The surface this nanobody covers is a helix and a neighboring strand, with nearby loops, on the Cyclic-phosphate processing Receiver domain-containing protein. It mixes nonpolar side chains with acidic and basic ones.

The target sequence, possibly one domain of the protein, is: MKIYLDDERQTPPGWIRTYWPDEVIALLEAGGVEQISLDHDLGDDARGTGYDVILWIEEAVALQGFCPPQIHIHSANASAVEKMRAGVQAINRLARDNGCRQPTDNRGH

The starting nanobody is: EVQLVESGGGVVQPGGSLRLSCAASGFTFSSSPMYWYRQAAGIERELIASIMPDGSADYVDSVKGRFTISRDNSENTMYLQMNSLRAEDTGLYYCAALIYPPSNPRRASIYWGQGTLVTVSS

Structure prediction before any mutation:
Amino acid sequence: MKIYLDDERQTPPGWIRTYWPDEVIALLEAGGVEQISLDHDLGDDARGTGYDVILWIEEAVALQGFCPPQIHIHSANASAVEKMRAGVQAINRLARDNGCRQPTDNRGH
Amino acid sequence: EVQLVESGGGVVQPGGSLRLSCAASGFTFSSSPMYWYRQAAGIERELIASIMPDGSADYVDSVKGRFTISRDNSENTMYLQMNSLRAEDTGLYYCAALIYPPSNPRRASIYWGQGTLVTVSS
């Protein structure tokens, strides 16, 4: 399945809407997630941001051998995008150590 | 105690219809995102449809246009209307709820029903 994390933008066809990072995390734990697309700003930073999902995935890959989904970022917040992309790169490197099947390297140049 | 009880599964011919129900108790149903998952033999459990507390629904491509998820918050019940059923729709269908436990209101978990079997065969 494909998960879309955003509080405002219209959900693309074939994607499953989420509003908060902990919803994405619960679905990731349930399994079967192929792709996620993350906004950063969700309307209440104390409740969480899209970066919280990246941090959770990095920890899960590093400590529990989790195999991450393909991760996209669709935020307009340029500084957040920079740190989120760095986190995705770290996740992809760690996932290779887990022996996960990598259908695509989505770093894009 | 959280309980999710599916019903409405059965044997149906290709092109037929079924309606699944999920009776929920032990949590605030009206505040919880709800899901239908299915599992075919030898395959991982897959999400097929979601419905938000406000009734907003999303579907995976394989069921979009054939299946309709709905909820009745006054009856604490979620439904899945399945039309134009195909052999590949055969499997165990699970109701699922995203719930924040009182012990950790910042950590949602997925809770599962026992499943109801749908068999599409001639």

Residues are numbered sequentially along each chain, not by an antibody scheme. The target's strand carries I16 and R17, its helix runs through D22, E23, A26, L27, E29 and A30, and its loops supply Y19 and R47. The binder meets them with its three variable loops, CDR1 to CDR3, and part of its framework. All structures and binding effects here, however plausible, are computed rather than measured. Each candidate is made from the reference, the best design so far, and compared with it.

What does Y35Q do in CDR1?

It is predicted to destabilize the complex, so the starting design remains the reference. The tyrosine rests against target L27, which glutamine only grazes, and binder I110 also loses its contact with target A26. A broad aromatic ring probably covers this nonpolar part of the helix better than a slim, polar amide can.

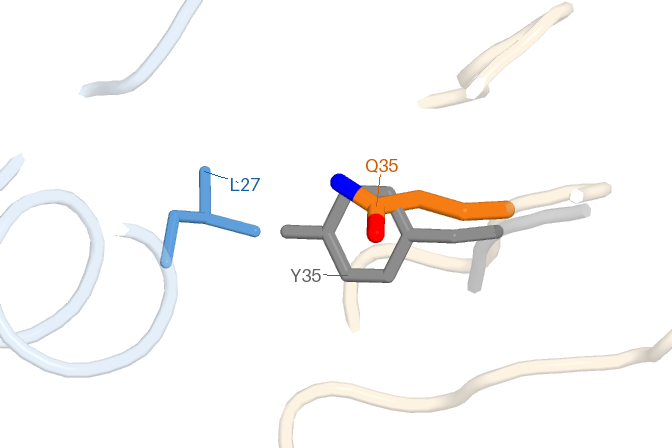
Y35Q is shown beside target L27, with the old side chain in gray, the new one in orange and the target in blue. In every panel, a dashed line is a polar contact in that particular model; only those that persist from model to model count as bonds in the text.

How do Y59M, Y100D, R107I and I110M fare together?

Predicted affinity falls sharply, and the candidate cannot be placed reliably on the target. In the reference, CDR3 residue Y100 hydrogen-bonds to target D22 and R47, R107 forms a salt bridge with target E29, and I110 lies against target A26. Y59 in CDR2 makes little contact. Removing the salt bridge while putting an acid near target D22 could be costly, but neither change is tested alone.

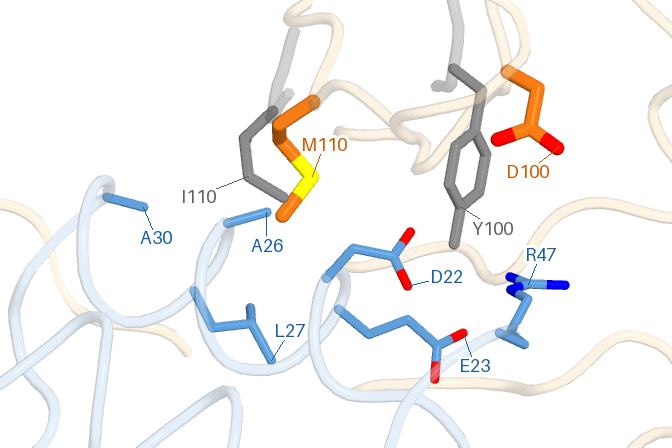
Y100D and I110M appear with target D22, E23, A26, L27, A30 and R47.

What comes of combining S31G, M52Y, P53E and P101G?

The set is predicted to destabilize the complex. In CDR2, M52 leans on target Y19, whereas the new tyrosine lies against target R17 and hydrogen-bonds to its backbone. Binder positions 31, 53 and 101 have no lasting contact before or after. Losing the contact with target Y19 may matter, as may the flexibility that comes from removing prolines and adding glycines.

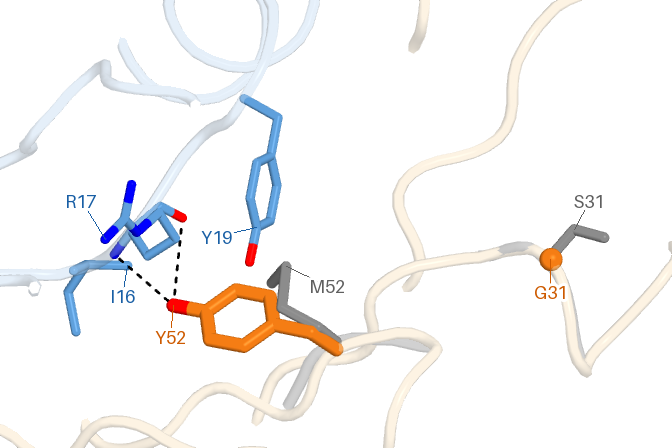
M52Y and S31G are drawn with target I16, R17 and Y19.

Does D54S in CDR2 make a difference?

Predicted affinity stays about level, and the mutation is not kept. The aspartate only brushes target Y19, and serine makes no consistent contact, which suggests that this side chain contributes little at the edge of the interface.

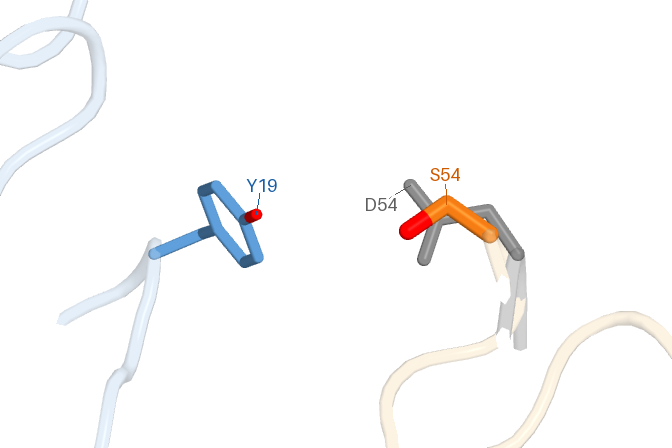
D54S is shown near target Y19.

What happens with Y35W, D54I, Y100N and S109M?

They are predicted to destabilize the complex severely, leaving no dependable model of how it assembles. In the reference, Y35 covers target L27 and Y100 bonds to target D22 and R47, while binder D54 and S109 are peripheral. Asparagine may be too short to replace the tyrosine in CDR3, though the loss cannot be assigned to one mutation.

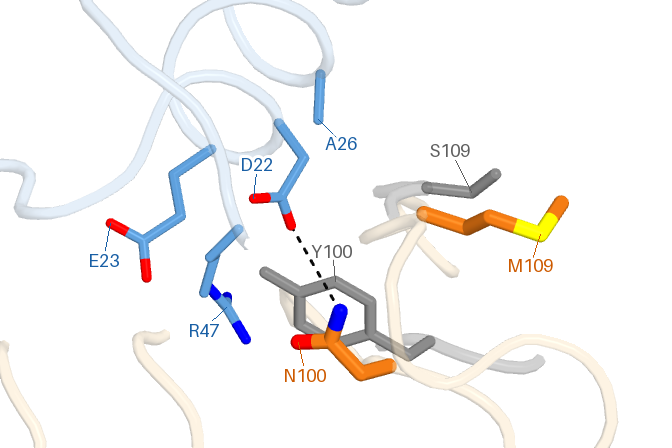
Y100N and S109M appear with target D22, E23, A26 and R47.

How does the binder respond to Y35P, S50R, D58Y and Y59F?

Predicted affinity falls steeply, and the binding position becomes uncertain. Binder D58 in CDR2 normally sits against target I16 and hydrogen-bonds to the backbone of target R17, with S50 and Y59 at the fringe of the same region. Bulkier residues might crowd that strand. Proline at binder position 35 also removes the ring that covers target L27 and could distort the nanobody's own backbone.

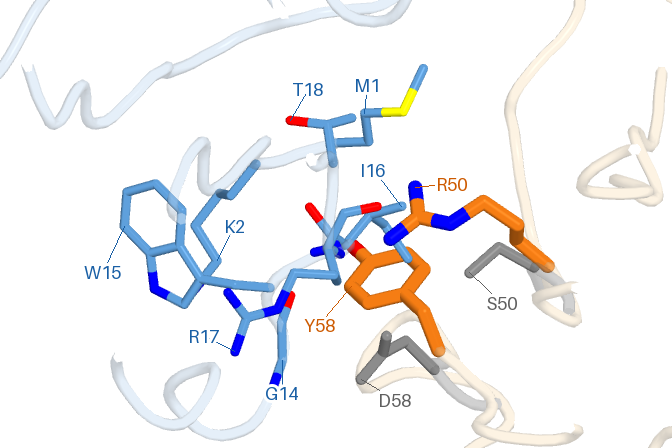
D58Y and S50R, with the candidate laid onto the reference pose, are shown by target residues including I16, R17 and T18.

What is the effect of D58W, Y59R, L98N and A108G?

This candidate is predicted to destabilize the complex greatly, and its contacts cannot be read with confidence. It alters both D58, at the target's strand, and CDR3 residue L98, which rests on target E23 and A26. Binder Y59 and A108 make only glancing contacts in the reference. Disturbing the strand and helix contacts at once is a plausible cause.

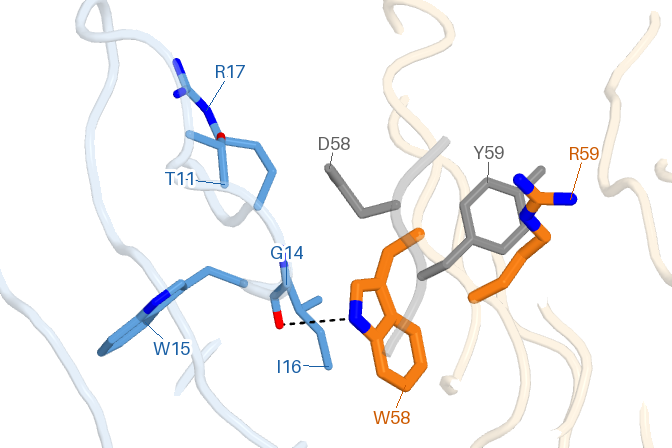
D58W and Y59R are drawn with target T11, G14, W15, I16 and R17.

Where do D58W, L98K, Y100K and R106Y lead?

They lead to a large fall in predicted affinity, with no trustworthy bound arrangement. Lysines might seem suited to the acidic target D22 and E23, and R106Y removes a positive charge close to target R47. Any such benefit is apparently outweighed, perhaps by the bulk of tryptophan at the strand or the loss of the contacts that binder L98 and Y100 make with the helix.

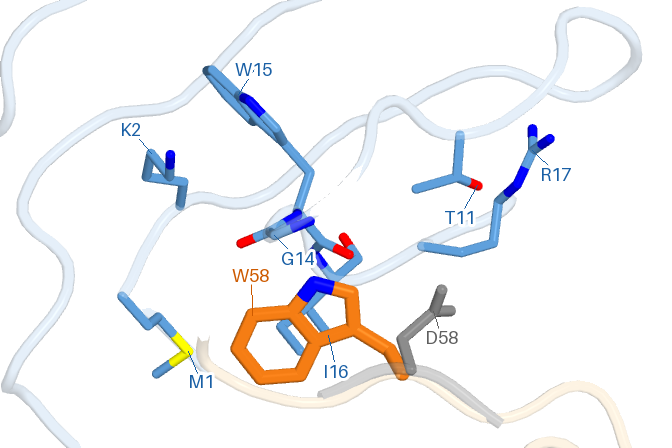
D58W, with the candidate superimposed on the reference pose, appears among target residues including G14, W15, I16 and R17.

What does Y100R do on its own?

It is predicted to stabilize the complex, and this candidate becomes the reference. Where tyrosine offers hydrogen bonds to target D22 and R47, arginine forms salt bridges with target D22 and E23 and lies along the latter. Binder A108 also gains a backbone hydrogen bond to target D22. A long, positive side chain seems to suit this acidic end of the helix well enough to offset its closeness to the like-charged target R47.

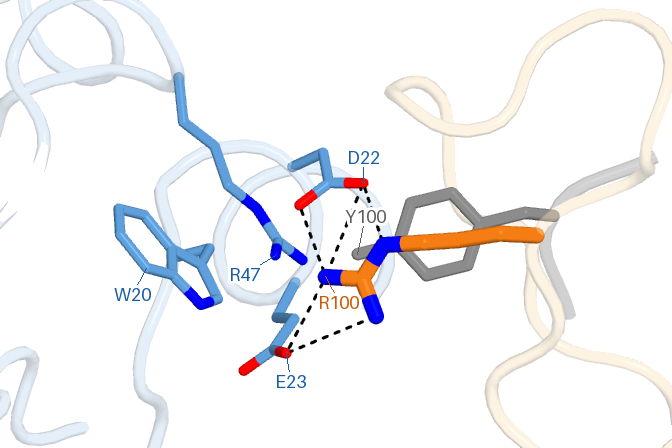
Y100R is shown with target W20, D22, E23 and R47.

Does I110L in CDR3 change anything?

The predicted stability of the complex is essentially unchanged, so isoleucine stays. Leucine preserves the contact with target A26 and extends to target L27. These similarly sized nonpolar residues appear interchangeable here, and the added contact brings no clear gain.

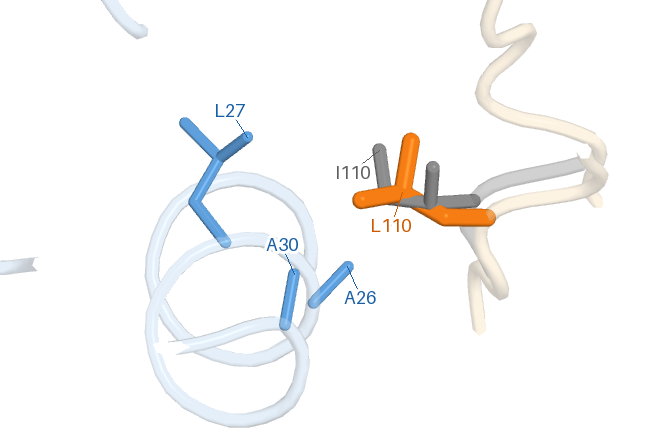
I110L appears beside target A26, L27 and A30.

How do P33I, D58S, R100Y and P102S compare with the reference?

Predicted affinity falls. Restoring tyrosine gives up the salt bridges to target D22 and E23 for the earlier hydrogen bonds, while binder A108 loses its hold on target D22 and W112 parts from target A30. S58 keeps the backbone bond to target R17, and binder position 102 stays out of contact. I33 reaches target E23 and binder D61 gains a salt bridge with target K2, but these do not compensate. The lost arginine is the likeliest cause, given its effect alone.

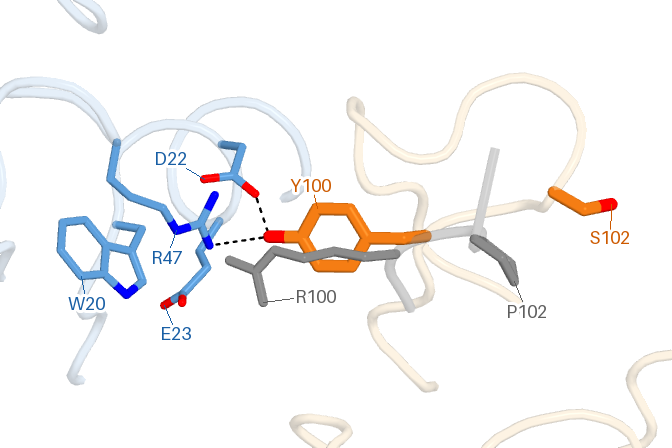
R100Y and P102S are drawn with target W20, D22, E23 and R47.

What follows from Y35W, M52F and P53E?

Predicted affinity rises, and all three mutations pass into the reference. W35 keeps target L27 covered, and F52 spans target Y19 and E23 where methionine meets only Y19. E53 forms a salt bridge with target R47, though it also approaches the like-charged target E23. Elsewhere, binder P33 and Y37 gain contacts with the helix, D58 shifts from target I16 toward R17, R100 lies less closely along target E23, and A108 loses its backbone hydrogen bond. Broader aromatic coverage may explain the gain, but this candidate does not separate the mutations.

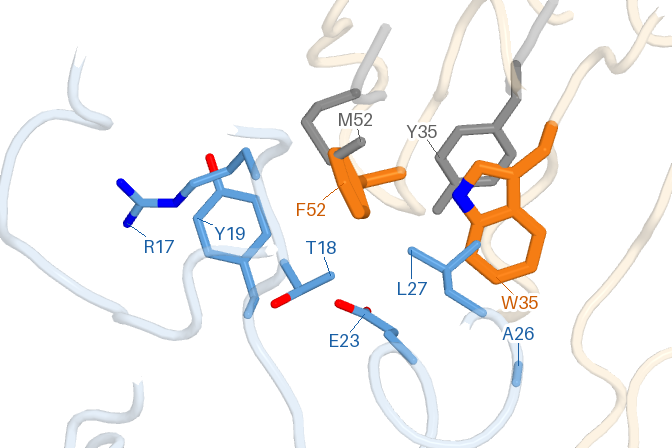
M52F and Y35W appear with target R17, T18, Y19, E23, A26 and L27.

What about P33V, I99L, P101Y and S109T?

Together they are predicted to stabilize the complex and are carried forward as the new reference. V33 in CDR1 touches target E23 just as proline does, and the CDR3 mutations make no persistent contact. The differences lie elsewhere: W35 reaches target A26, F52 reaches target R17 and P105 meets target R47, while I110 leaves target A26. The mutated residues' own contacts do not explain the result, which may reflect a change in how the loops sit.

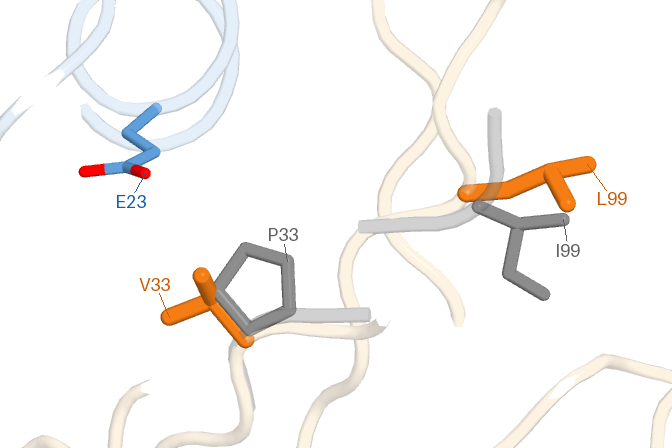
P33V and I99L are shown with target E23.

How does A108V in CDR3 affect the complex?

Predicted affinity holds roughly steady, and the reference keeps alanine. Either residue nestles against target D22, I25 and A26. With valine, binder R106 also meets target I25 and W56, and I110 returns to target A26. There seems to be room for a slightly larger side chain, but no evident reward.

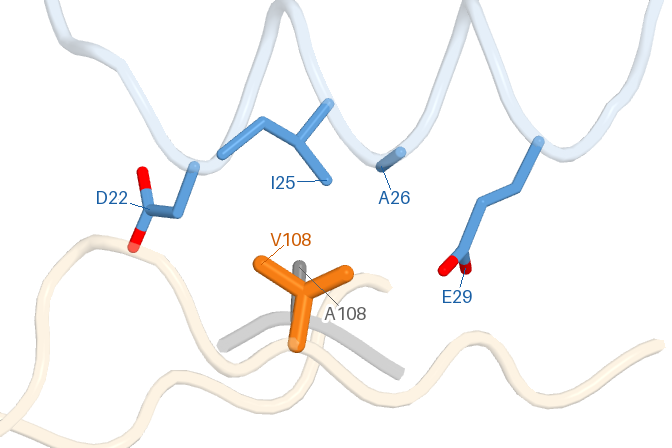
A108V is drawn with target D22, I25, A26 and E29.

What results from S50N, D58K and P105L?

The complex is predicted to be strongly destabilized, and the nanobody sits in a different orientation. K58 lacks the aspartate's backbone bond to target R17 and merely skims target G14. In CDR3, P105 fits against target R47, G48 and D52, whereas leucine ends up grazing target Y19. Binder position 50 remains marginal. Losing footholds on both the strand and the loop could account for the shift.

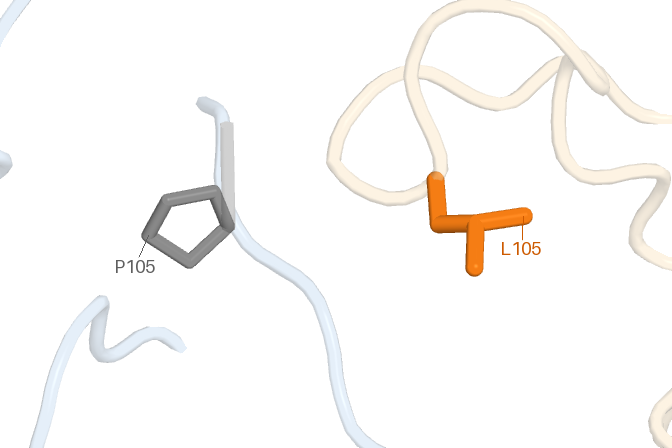
P105L is shown with the reference binder laid onto the new pose and no target residue close enough to draw.

What does F52M do by itself?

Predicted affinity falls a long way. Phenylalanine stretches across target R17, Y19 and E23, but methionine retains only Y19. Binder D58 slides from target R17 toward I16, and P105 loses touch with target G48 and D52. This single reversal shows that F52 matters in the present reference, probably because its flat, rigid ring fills the space between strand and helix.

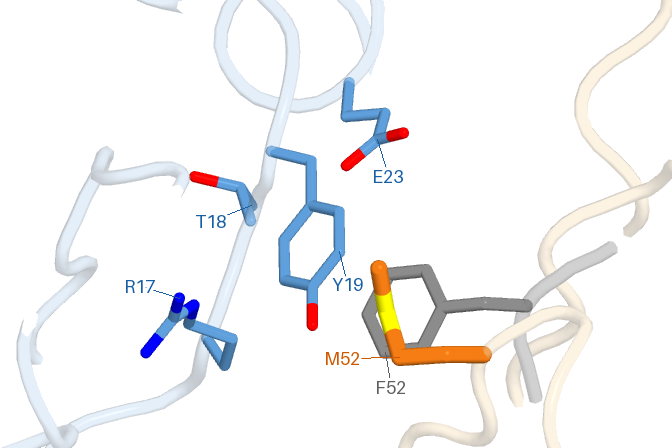
F52M appears with target R17, T18, Y19 and E23.

And how does W35H fare?

It is predicted to destabilize the complex markedly, with no convincing placement of the binder. Tryptophan covers target A26 and L27, and histidine, although aromatic, is smaller and more polar. Taken with the glutamine result, this suggests that the site favors a large nonpolar face.

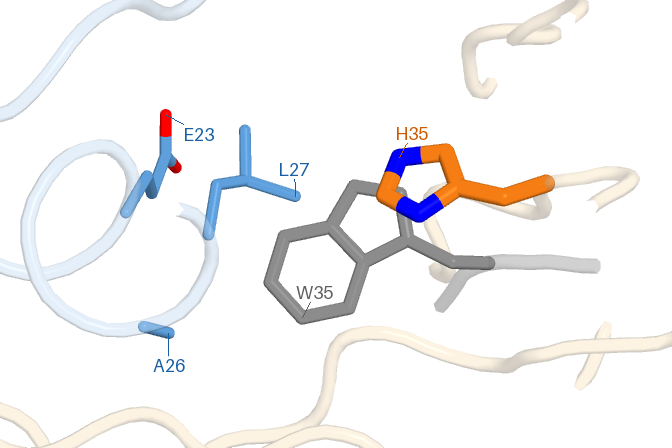
W35H is shown beside target E23, A26 and L27.

What happens when F52Y, D58S and R100Y are combined?

There is a large fall in predicted affinity. Y52 still lies on target Y19 and E23 and adds hydrogen bonds to target E23 and the R17 backbone, while S58 keeps its own bond to that backbone. Binder R106 also gains bonds to the backbone of target A46 and R47. However, Y100 forfeits the salt bridges to target D22 and E23, V33 leaves target E23, and W35 leaves target A26. The extra hydrogen bonds apparently cannot replace the charge pairing and close fit.

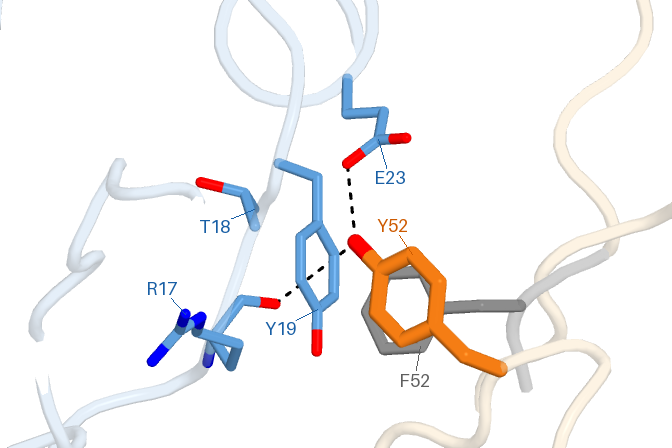
F52Y is drawn with target R17, T18, Y19 and E23.

How does a candidate with W35Y, D58W, R100W and P102W behave?

It is predicted to destabilize the complex heavily, and no reliable bound structure emerges. It shrinks the ring over target A26 and L27, replaces the aspartate bonded to target R17, and removes the charge paired with target D22 and E23. Binder P102 hardly reaches target A46 in the reference. Any of these losses, or the added bulk, could be responsible.

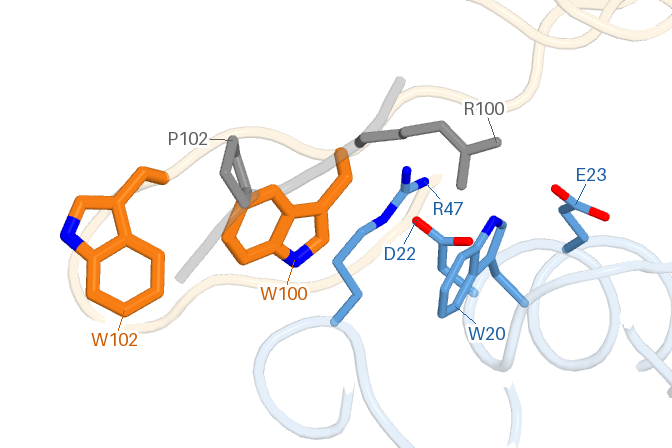
R100W and P102W, with the candidate laid onto the reference pose, appear with target W20, D22, E23 and R47.

Which design is best overall?

It is the reference carrying P33V, Y35W, M52F, P53E, I99L, Y100R, P101Y and S109T, whose predicted affinity is far above that of the starting nanobody.

Its sequence is: EVQLVESGGGVVQPGGSLRLSCAASGFTFSSSVMWWYRQAAGIERELIASIFEDGSADYVDSVKGRFTISRDNSENTMYLQMNSLRAEDTGLYYCAALLRYPSNPRRATIYWGQGTLVTVSS

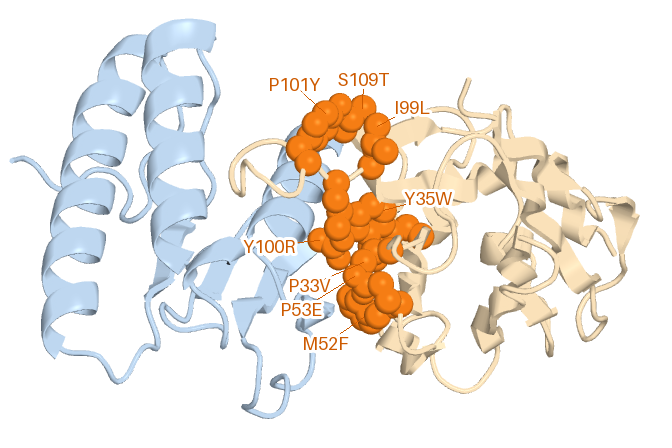
The whole final complex shows the target in pale blue and the binder in pale orange, with side chains that differ from the start as orange spheres.

What does this target want from a binder?

The predictions most clearly favor three binder residues, each supported by a single mutation: a large nonpolar ring, W35, over target A26 and L27; a phenylalanine, F52, across target R17, Y19 and E23; and an arginine, R100, paired with target D22 and E23. Similar residues are not safe substitutes. Histidine at binder position 35 fares poorly alone, and tyrosine at 52 and lysine at 100 appear only in unfavorable combinations.

Around this core, the modelled binder holds the target's strand through the hydrogen bond from D58 and the nonpolar framework residues L47 and V60. Binder V33, L98, A108 and W112 line the helix, P105 rests on the loop at target R47 and G48, and R106 forms a salt bridge with target D52. Modest swaps at binder positions 54, 108 and 110 make little difference.

The predictions argue against smaller polar residues at binder position 35, a flexible chain at 52, and giving up arginine at 100. Every candidate with a bulky or positive residue at 58 also fares much worse, although always alongside other mutations. Added contacts alone do not reliably raise predicted affinity; the favored design combines aromatic coverage of the helix and strand with a positive charge at the helix's acidic end.